# Nanobody mutants against a Nocardiopsis DUF255 domain-containing protein

A tryptophan on a β-strand is the most distinctive residue of this site on a DUF255 domain-containing protein from Nocardiopsis. It is flanked by a helix rich in charged side chains and a loop carrying two histidines. The binder is a 124-residue nanobody (VHH), numbered sequentially rather than by an antibody scheme.

Target sequence: MAWDRGQDDAQYEAARLLEQLHHPWWWVLWGPGSRRFFAFHLGPHHVAPLSAATPHQLDEQIRATGREAQPHRGQ

Starting nanobody: QVQLQESGGGLVQAGGSLKLSCTASGLTGRIEKMGWFRQIARKKREFVASILVSSGITNYLDSVKGRFIISRDDAKNTLYLQMNSLKPEDTAVYYCAAQVAYPVGGRVIDIDYWGQGTQVTVSS

In silico complex, binder last:
């Protein structure tokens, strides 16, 4: 069976688009082994990594994190 | 085909320094960014530092800022992490990551690659 990166092209493209939407605060990637999307916050504050099965679910998590983590408000 | 190989981990006393290296090989796409992540036992992998290849812009986790310095040698496709003033809470497996861009049918996709990790242990 030949290796075929193209099986996941849609997922890789979705991760790229989601990263661009939230640029520059997140590194977003597709995990082909786990079949999940991941998002890592690029600091400065520690934010636990996020994961979801779909780009929409991950986008919701990223947006929720932004509402909770407002470092300039002294929370 | 893309392989990332980390080196430079080990055991060090608190307050000490280590320099990690990560060399990329087998590249058929363009590296857009590289970074270091770490995994503390029984916890999820966390971001430590990153560098954008084209601009040199860096980002750091606040708890390592001022102590860790990310840098890259473009000619060697080698990423470094200089770790100074190490603390026991820095103990982790450190992973190199690279995001590589590939043209596919008039589009561009990004594929992320990870190294196998290198253990850093900081004793009290």
């Amino acid at each position: 069976m030949a290796w075929d990166r193209g099986q996941d092209d849609a997922q890789y493209e979705a991760a790229r688009l989601l990263e661009q939407l939230h640029h520059p605060w997140w590194w977003v990637l597709w995990g082909p082994g786990s079949r999940r999307f991941f998002a890592f916050h690029l600091g400065p504050h520690h934010v636990a990594p996020l994961s979801a099965a779909t780009p929409h679910q991950l986008d919701e998590q990223i947006r929720a994190t932004g509402r909770e983590a407002q470092p300039h408000r002294g929370q | 085909q893309v392989q990332l190989q980390e080196s430079g981990g080990g055991l060090v006393q608190a307050g000490g320094s280590l320099k990690l290296s990560c060399t990329a090989s087998g590249l058929t796409g363009r590296i857009e960014k590289m970074g270091w992540f770490r995994q503390i036992a029984r916890k999820k992998r966390e971001f430590v530092a990153s560098i954008l290849v084209s601009s040199g812009i860096t980002n750091y986790l606040d708890s390592v800022k001022g102590r860790f310095i990310i840098s890259r040698d473009d000619a060697k496709n080698t990423l470094y992490l200089q770790m100074n003033s190490l603390k026991p809470e820095d103990t982790a497996v450190y992973y190199c990551a690279a995001q590589v861009a590939y043209p596919v049918g008039g589009r561009v996709i990004d594929i992320d690659y990870w190294g196998q990790g290198t253990q850093v242990t900081v004793s009290s």

All structures and all verdicts on binding come from computation, with nothing measured. Each mutant is built on and compared with the template, the best design up to that point.

## M34I/S50F

Binder M34 in CDR1 only grazes the target's central tryptophan, W27, while S50 in CDR2 rests against it. The double mutant is disfavored by the calculation. I34 remains marginal, and F50 lies against target L42 instead of W27, suggesting that the ring does not fit where serine sat. The two effects cannot be separated here.

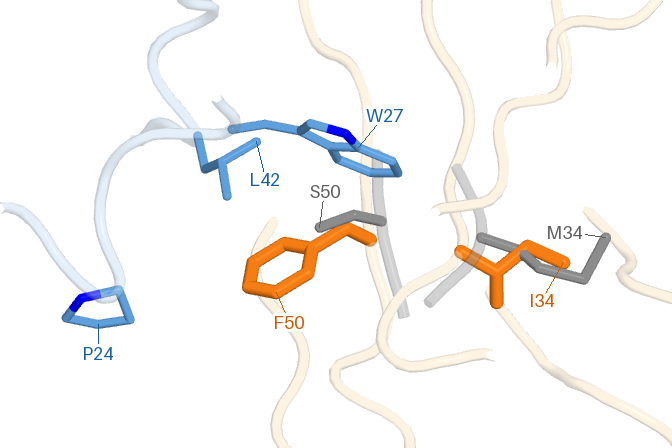
M34I/S50F near target P24, W27 and L42, with old side chains in gray, new ones in orange and target residues in blue. Dashes in these pictures mark polar contacts in a single prediction; the text goes by what most predictions agree on, which may be fewer bonds.

## D112F

In CDR3, binder D112 hydrogen-bonds to target W27 and touches L29. Phenylalanine is predicted to destabilize the complex severely. It retains the L29 contact but loses the hydrogen bond, and the pose shifts, costing contacts elsewhere. Both its bulk and its lack of a polar group may contribute.

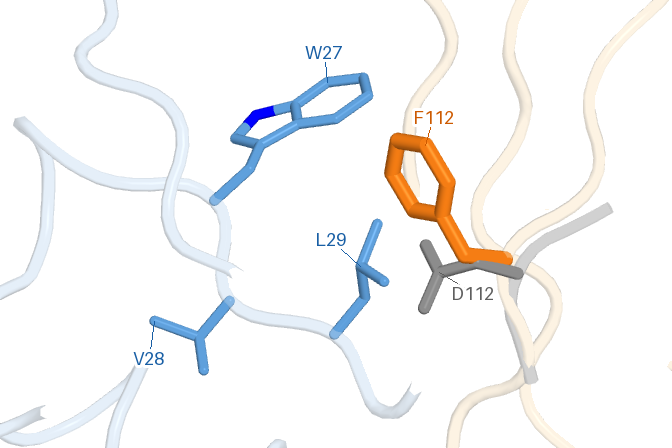
D112F with target W27, V28 and L29.

## I109Y

Binder I109, also in CDR3, lies against Y12 and E13 of the target helix. Tyrosine comes out far behind in the prediction. No reliable pose emerges, so crowding of the helix by the larger ring is only a conjecture.

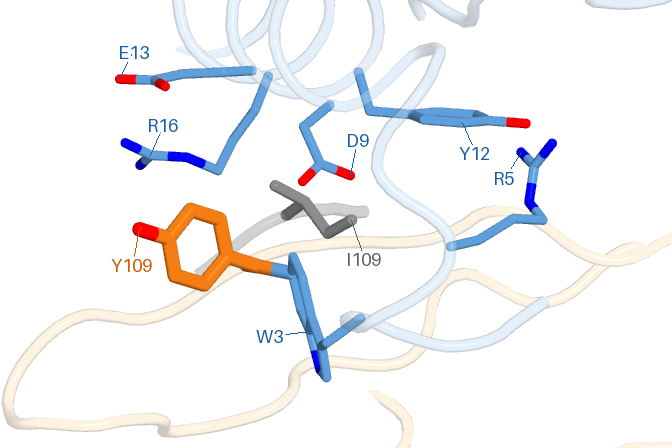
I109Y with target residues including Y12, E13 and R16.

## Y102H/I109V

This pair alters two CDR3 contacts, Y102 with target R5 and I109 with target Y12 and E13. The calculation disfavors it. H102 finds no steady partner, V109 reaches only Y12, and the salt bridge from binder E32 to target R16 disappears. The smaller side chains probably cover the helix less well.

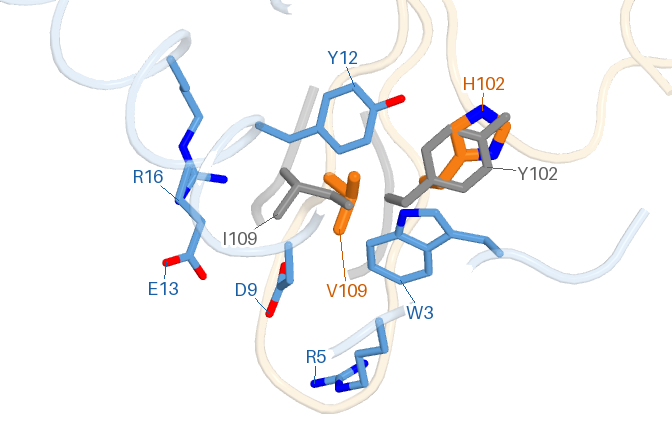
Y102H/I109V with target residues including R5, Y12 and E13.

## K33Y

Binder K33 in CDR1 forms a salt bridge with target E19 and leans on W27. The mutation is strongly disfavored by the calculation, which cannot place the binder with confidence. Lysine plausibly suits this spot because it offers the indole an aliphatic stem and the glutamate a charged tip, a combination tyrosine lacks.

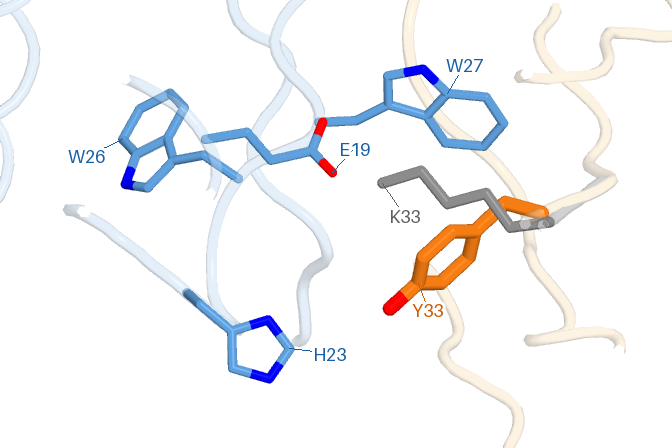
K33Y laid onto the template's pose, with target E19, H23, W26 and W27.

## S50Y

Binder S50, in contact with target W27, is now mutated alone. Tyrosine falls behind in the prediction. Like F50, it settles against target L42, while binder N59 trades its packing with that leucine for a backbone hydrogen bond. Both rings apparently rearrange this patch at the expense of the W27 contact.

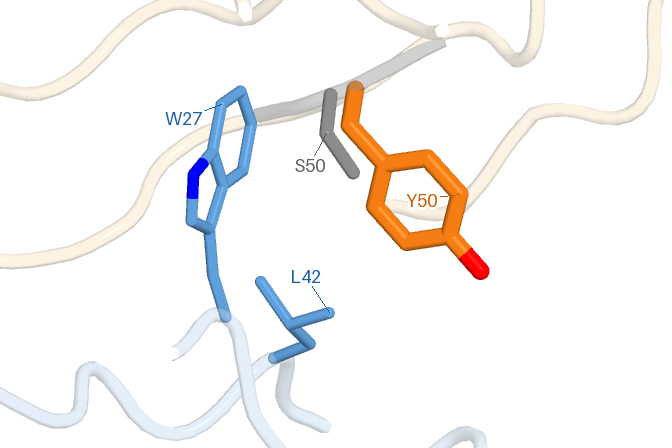
S50Y with target W27 and L42.

## Y102V/R107Y

Binder Y102 contacts target R5, and R107 in CDR3 lies along target E13 in a salt bridge. Together the mutations are predicted to destabilize the complex. V102 and Y107 merely brush target R5 and D9, respectively, and the salt bridges to E13 and R16 from binder R107 and E32 are lost. Weaker charge pairing is a likely cause, although neither mutation is isolated.

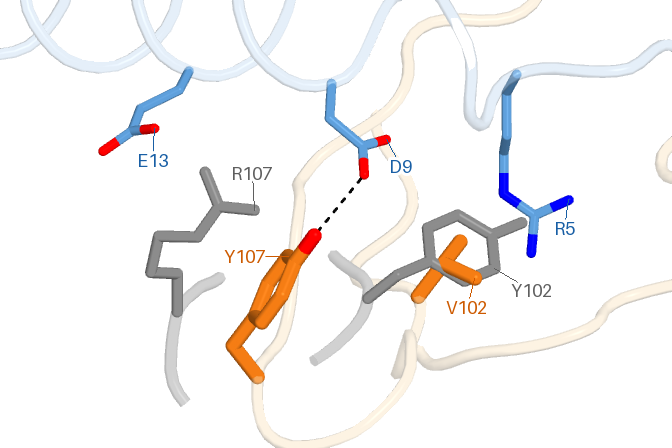
Y102V/R107Y with target R5, D9 and E13.

## Q99T

Binder Q99 in CDR3 hydrogen-bonds to target E19. The calculation disfavors threonine here. T99 bonds to target W27 instead, perhaps because it is too short to reach the glutamate, and the exchange does not seem to compensate.

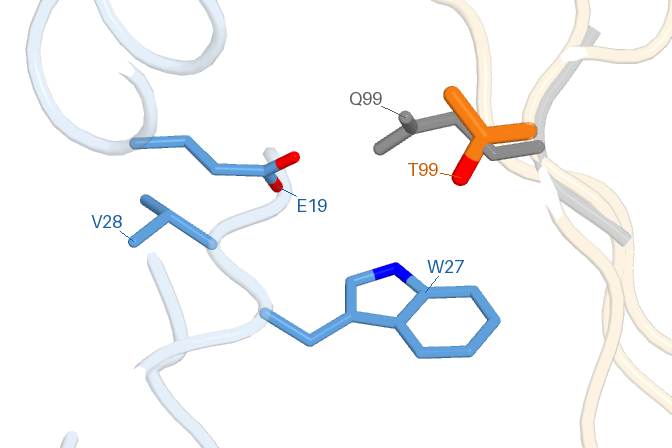
Q99T with target E19, W27 and V28.

## I109V

This mutation takes one methylene from binder I109, which spans target Y12 and E13. The mutant comes out behind in the prediction. Valine keeps Y12 but loses E13, with no other contact changing. Given the tyrosine result, isoleucine appears close to the size this position needs.

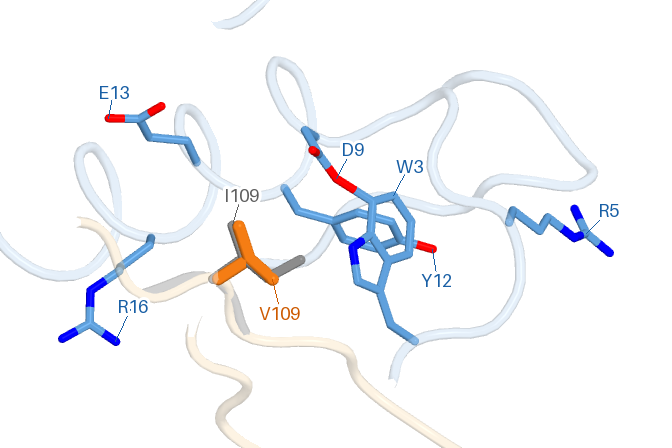
I109V with target residues including Y12, E13 and R16.

## M34I

Binder M34, at the fringe of target W27, is replaced without S50F. The predicted destabilization is large, exceeding that of the double mutant. I34 is equally marginal, so the contacts do not explain the result. Position 34 usually points into a nanobody's core, where β-branching could disturb the support for CDR1.

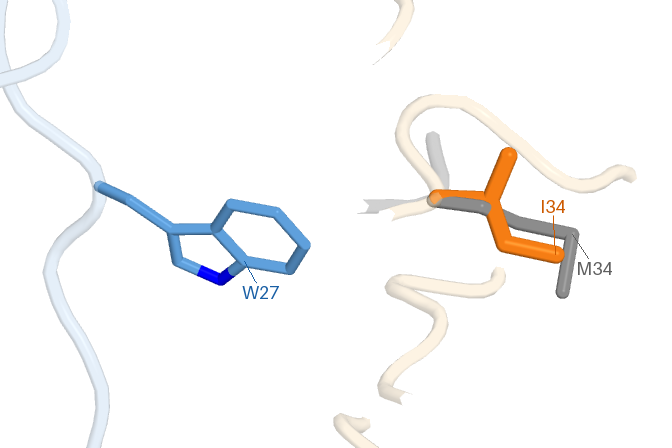
M34I with target W27.

## D110S

Binder D110 in CDR3 sits against target R16 and forms a salt bridge with it. Serine is favored by the calculation, and D110S becomes the template. S110 keeps the contact through a hydrogen bond, and neighboring I109 now also reaches target R5. Since binder E32 already pairs with R16, a second carboxylate may be unnecessary, and a small neutral residue may let the loop settle closer.

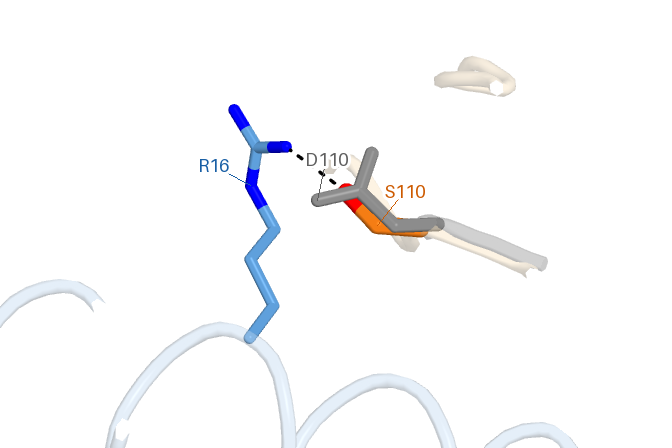
D110S with target R16.

## D112I

On the new template, binder D112 still hydrogen-bonds to target W27 and touches L29. Isoleucine lands far behind in the prediction. It contacts both residues but loses the hydrogen bond, while binder Q99 switches from target E19 to W27 and A97 loses W27. As with phenylalanine, hydrophobic contact seems a poor substitute for the polar one.

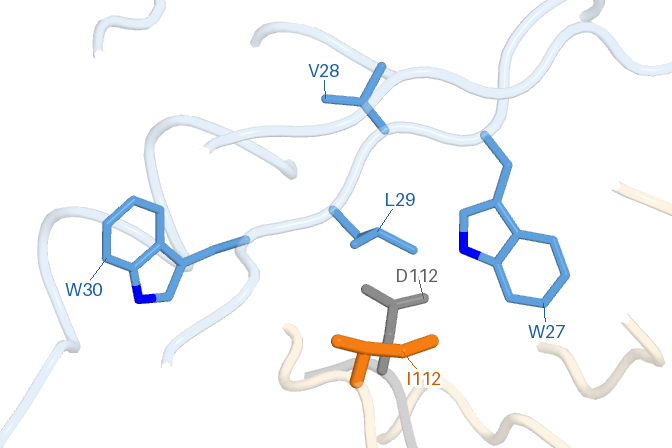
D112I with target W27, V28, L29 and W30.

## Y102R/I109V

Binder Y102 touches target R5, and I109 now covers R5, Y12 and E13. The calculation disfavors the pair. R102 gains a salt bridge with target D9, but V109 only skims D9 and Y12, and binder I111 loses R5. Valine was unfavorable alone on the earlier template, so lost packing may account for the result, leaving the arginine's value unknown.

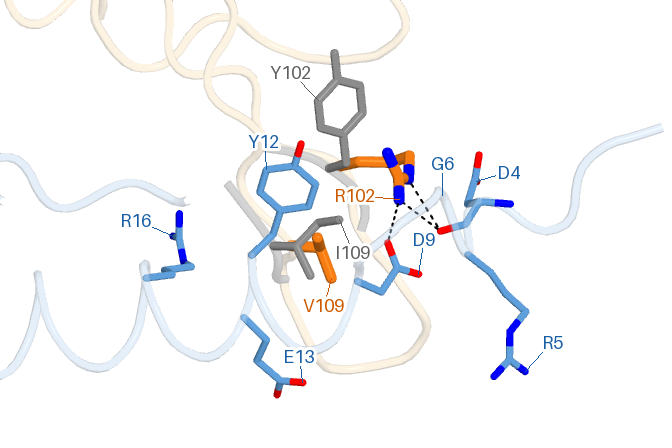
Y102R/I109V with target residues including R5, D9, Y12 and E13.

## G35A/I111L

Binder G35 in CDR1 scarcely meets target W27, and I111 in CDR3 lies against target R5 and Y12. These mutations are predicted to destabilize the complex greatly. L111 keeps both partners and A35 presses on W27, but binder F37 and S50 lose that tryptophan. The added methyl may push the indole away, although the leucine's share is unresolved.

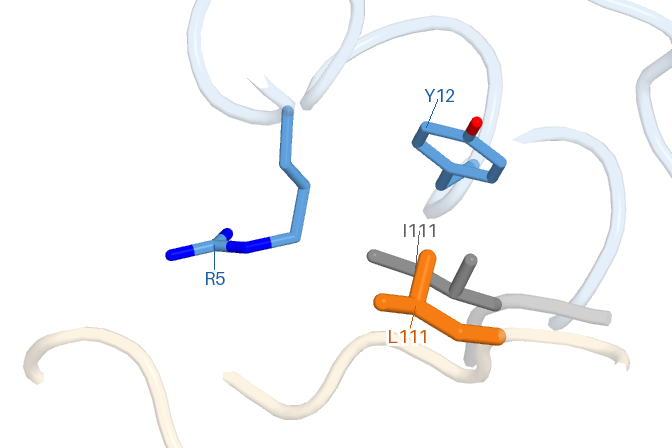
I111L, from the G35A/I111L mutant, with target R5 and Y12.

## Q99H

In this template, binder Q99 hydrogen-bonds to target E19 and also touches W27. Histidine is disfavored by the calculation. H99 keeps both contacts and adds a hydrogen bond to W27, while binder Y102 and I109 move from target R5 to W3. Because E19 is retained, its loss cannot explain both mutants at this position. Glutamine's length and flexibility may simply fit the loop better.

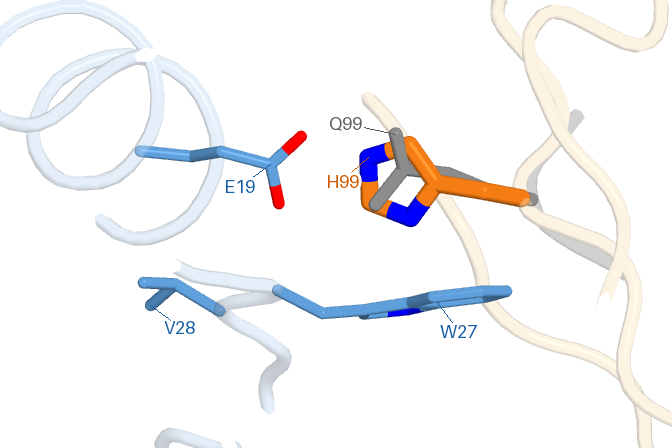
Q99H with target E19, W27 and V28.

## A97W

Binder A97, at the base of CDR3, sits directly against target W27. Tryptophan trails the template by a wide margin in the prediction and yields no dependable pose. A second indole probably takes up space that the target's own needs.

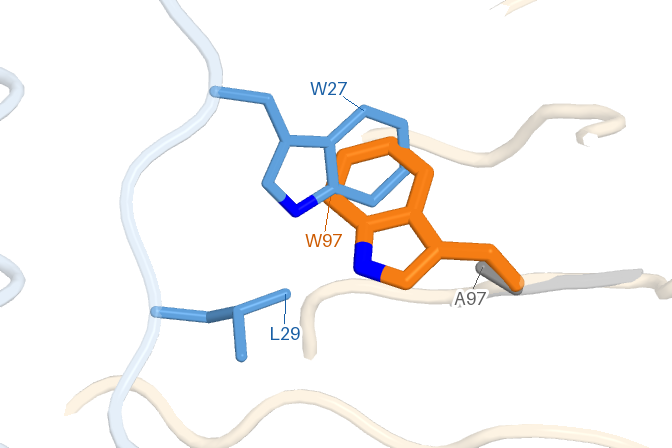
A97W laid onto the template's pose, with target W27 and L29.

## P103G/D112T

Binder P103 in CDR3 has no steady target contact, whereas D112 bonds to target W27 and touches L29. The pair is predicted to stabilize the complex and joins D110S in the template. T112 preserves the hydrogen bond and the L29 contact and adds packing against W27, although binder S50 loses that residue. Threonine's hydroxyl and methyl plausibly suit this partly polar spot. G103 makes no steady contact but could relax the loop, so neither mutation can take sole credit.

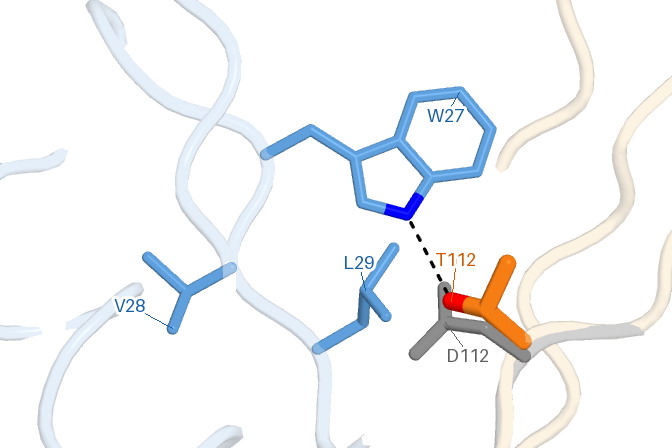
D112T, from the P103G/D112T mutant, with target W27, V28 and L29.

## Y102I/S110V

Binder Y102 now only grazes target R5, while S110 touches and hydrogen-bonds to target R16. This mutant comes out behind in the prediction. I102 stays peripheral, V110 keeps the R16 contact without the hydrogen bond, and binder R107 no longer packs along target E13. The missing hydroxyl is a plausible cause, though the paired change prevents a firm assignment.

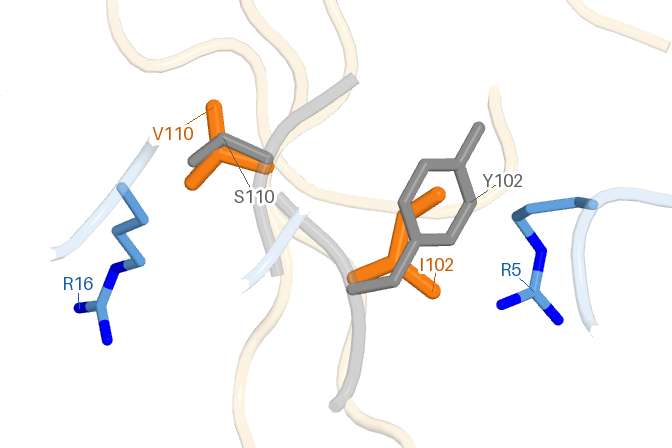
Y102I/S110V with target R5 and R16.

## T112G

Binder T112 hydrogen-bonds to target W27 and lies against both W27 and L29. The calculation heavily disfavors glycine. Only a faint L29 contact remains, and a new hydrogen bond from binder Q99 to the backbone of target V28 does not appear to compensate. This supports a need for both polar and packing contacts at position 112.

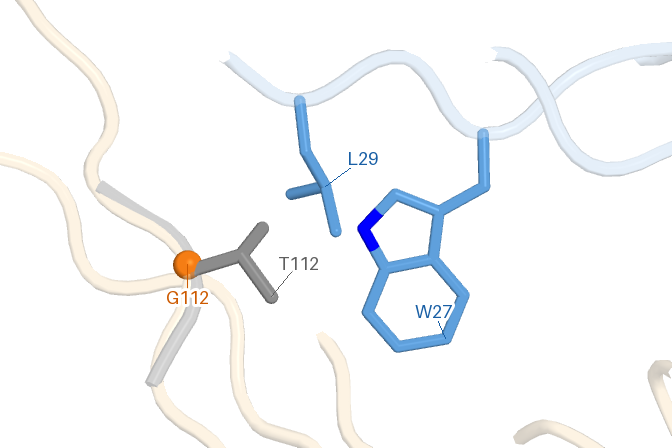
T112G with target W27 and L29.

## What the target wants from a binder

The best design is P103G/D110S/D112T, which comes out far ahead of the starting nanobody in the prediction and has a confidently modelled interface.

Final nanobody: QVQLQESGGGLVQAGGSLKLSCTASGLTGRIEKMGWFRQIARKKREFVASILVSSGITNYLDSVKGRFIISRDDAKNTLYLQMNSLKPEDTAVYYCAAQVAYGVGGRVISITYWGQGTQVTVSS

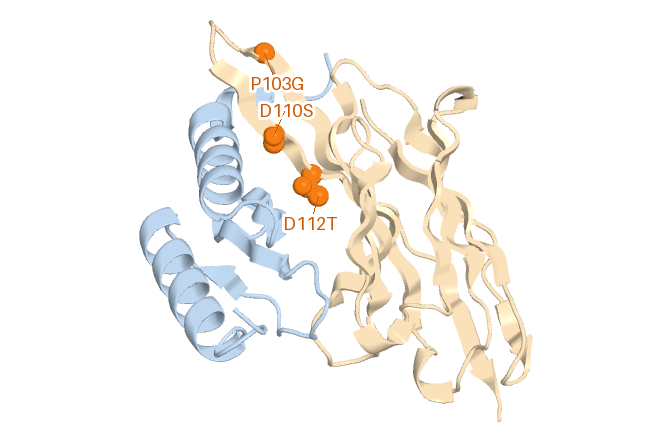
The final complex, with the target in pale blue, the binder in pale orange and side chains that differ from the start as orange spheres.

The predictions favor a close but uncrowded fit around target W27, supplied by binder K33, F37, A97, Q99 and T112. Position 112 does best with a compact side chain that can hydrogen-bond, and positions 50 and 97, and possibly 35, with small ones. K33 and Q99 also provide long, polar partners for target E19.

Along the target helix, the calculation favors isoleucine at binder position 109 against Y12 and E13, and a small hydroxyl residue at 110 against R16. Binder I111 covers target R5 and Y12, while R107 and E32 pair with target E13 and R16, although none of these three is tested alone. Untested framework contacts complete the interface, including binder F47, E46 and D62 against the target loop from L42 to H46.

The predictions argue against aromatic substitutions at binder positions 33, 50, 97, 109 and 112, against losing the hydrogen bond at 112, and against shortening I109. They also favor keeping M34, despite its minimal contact with the target.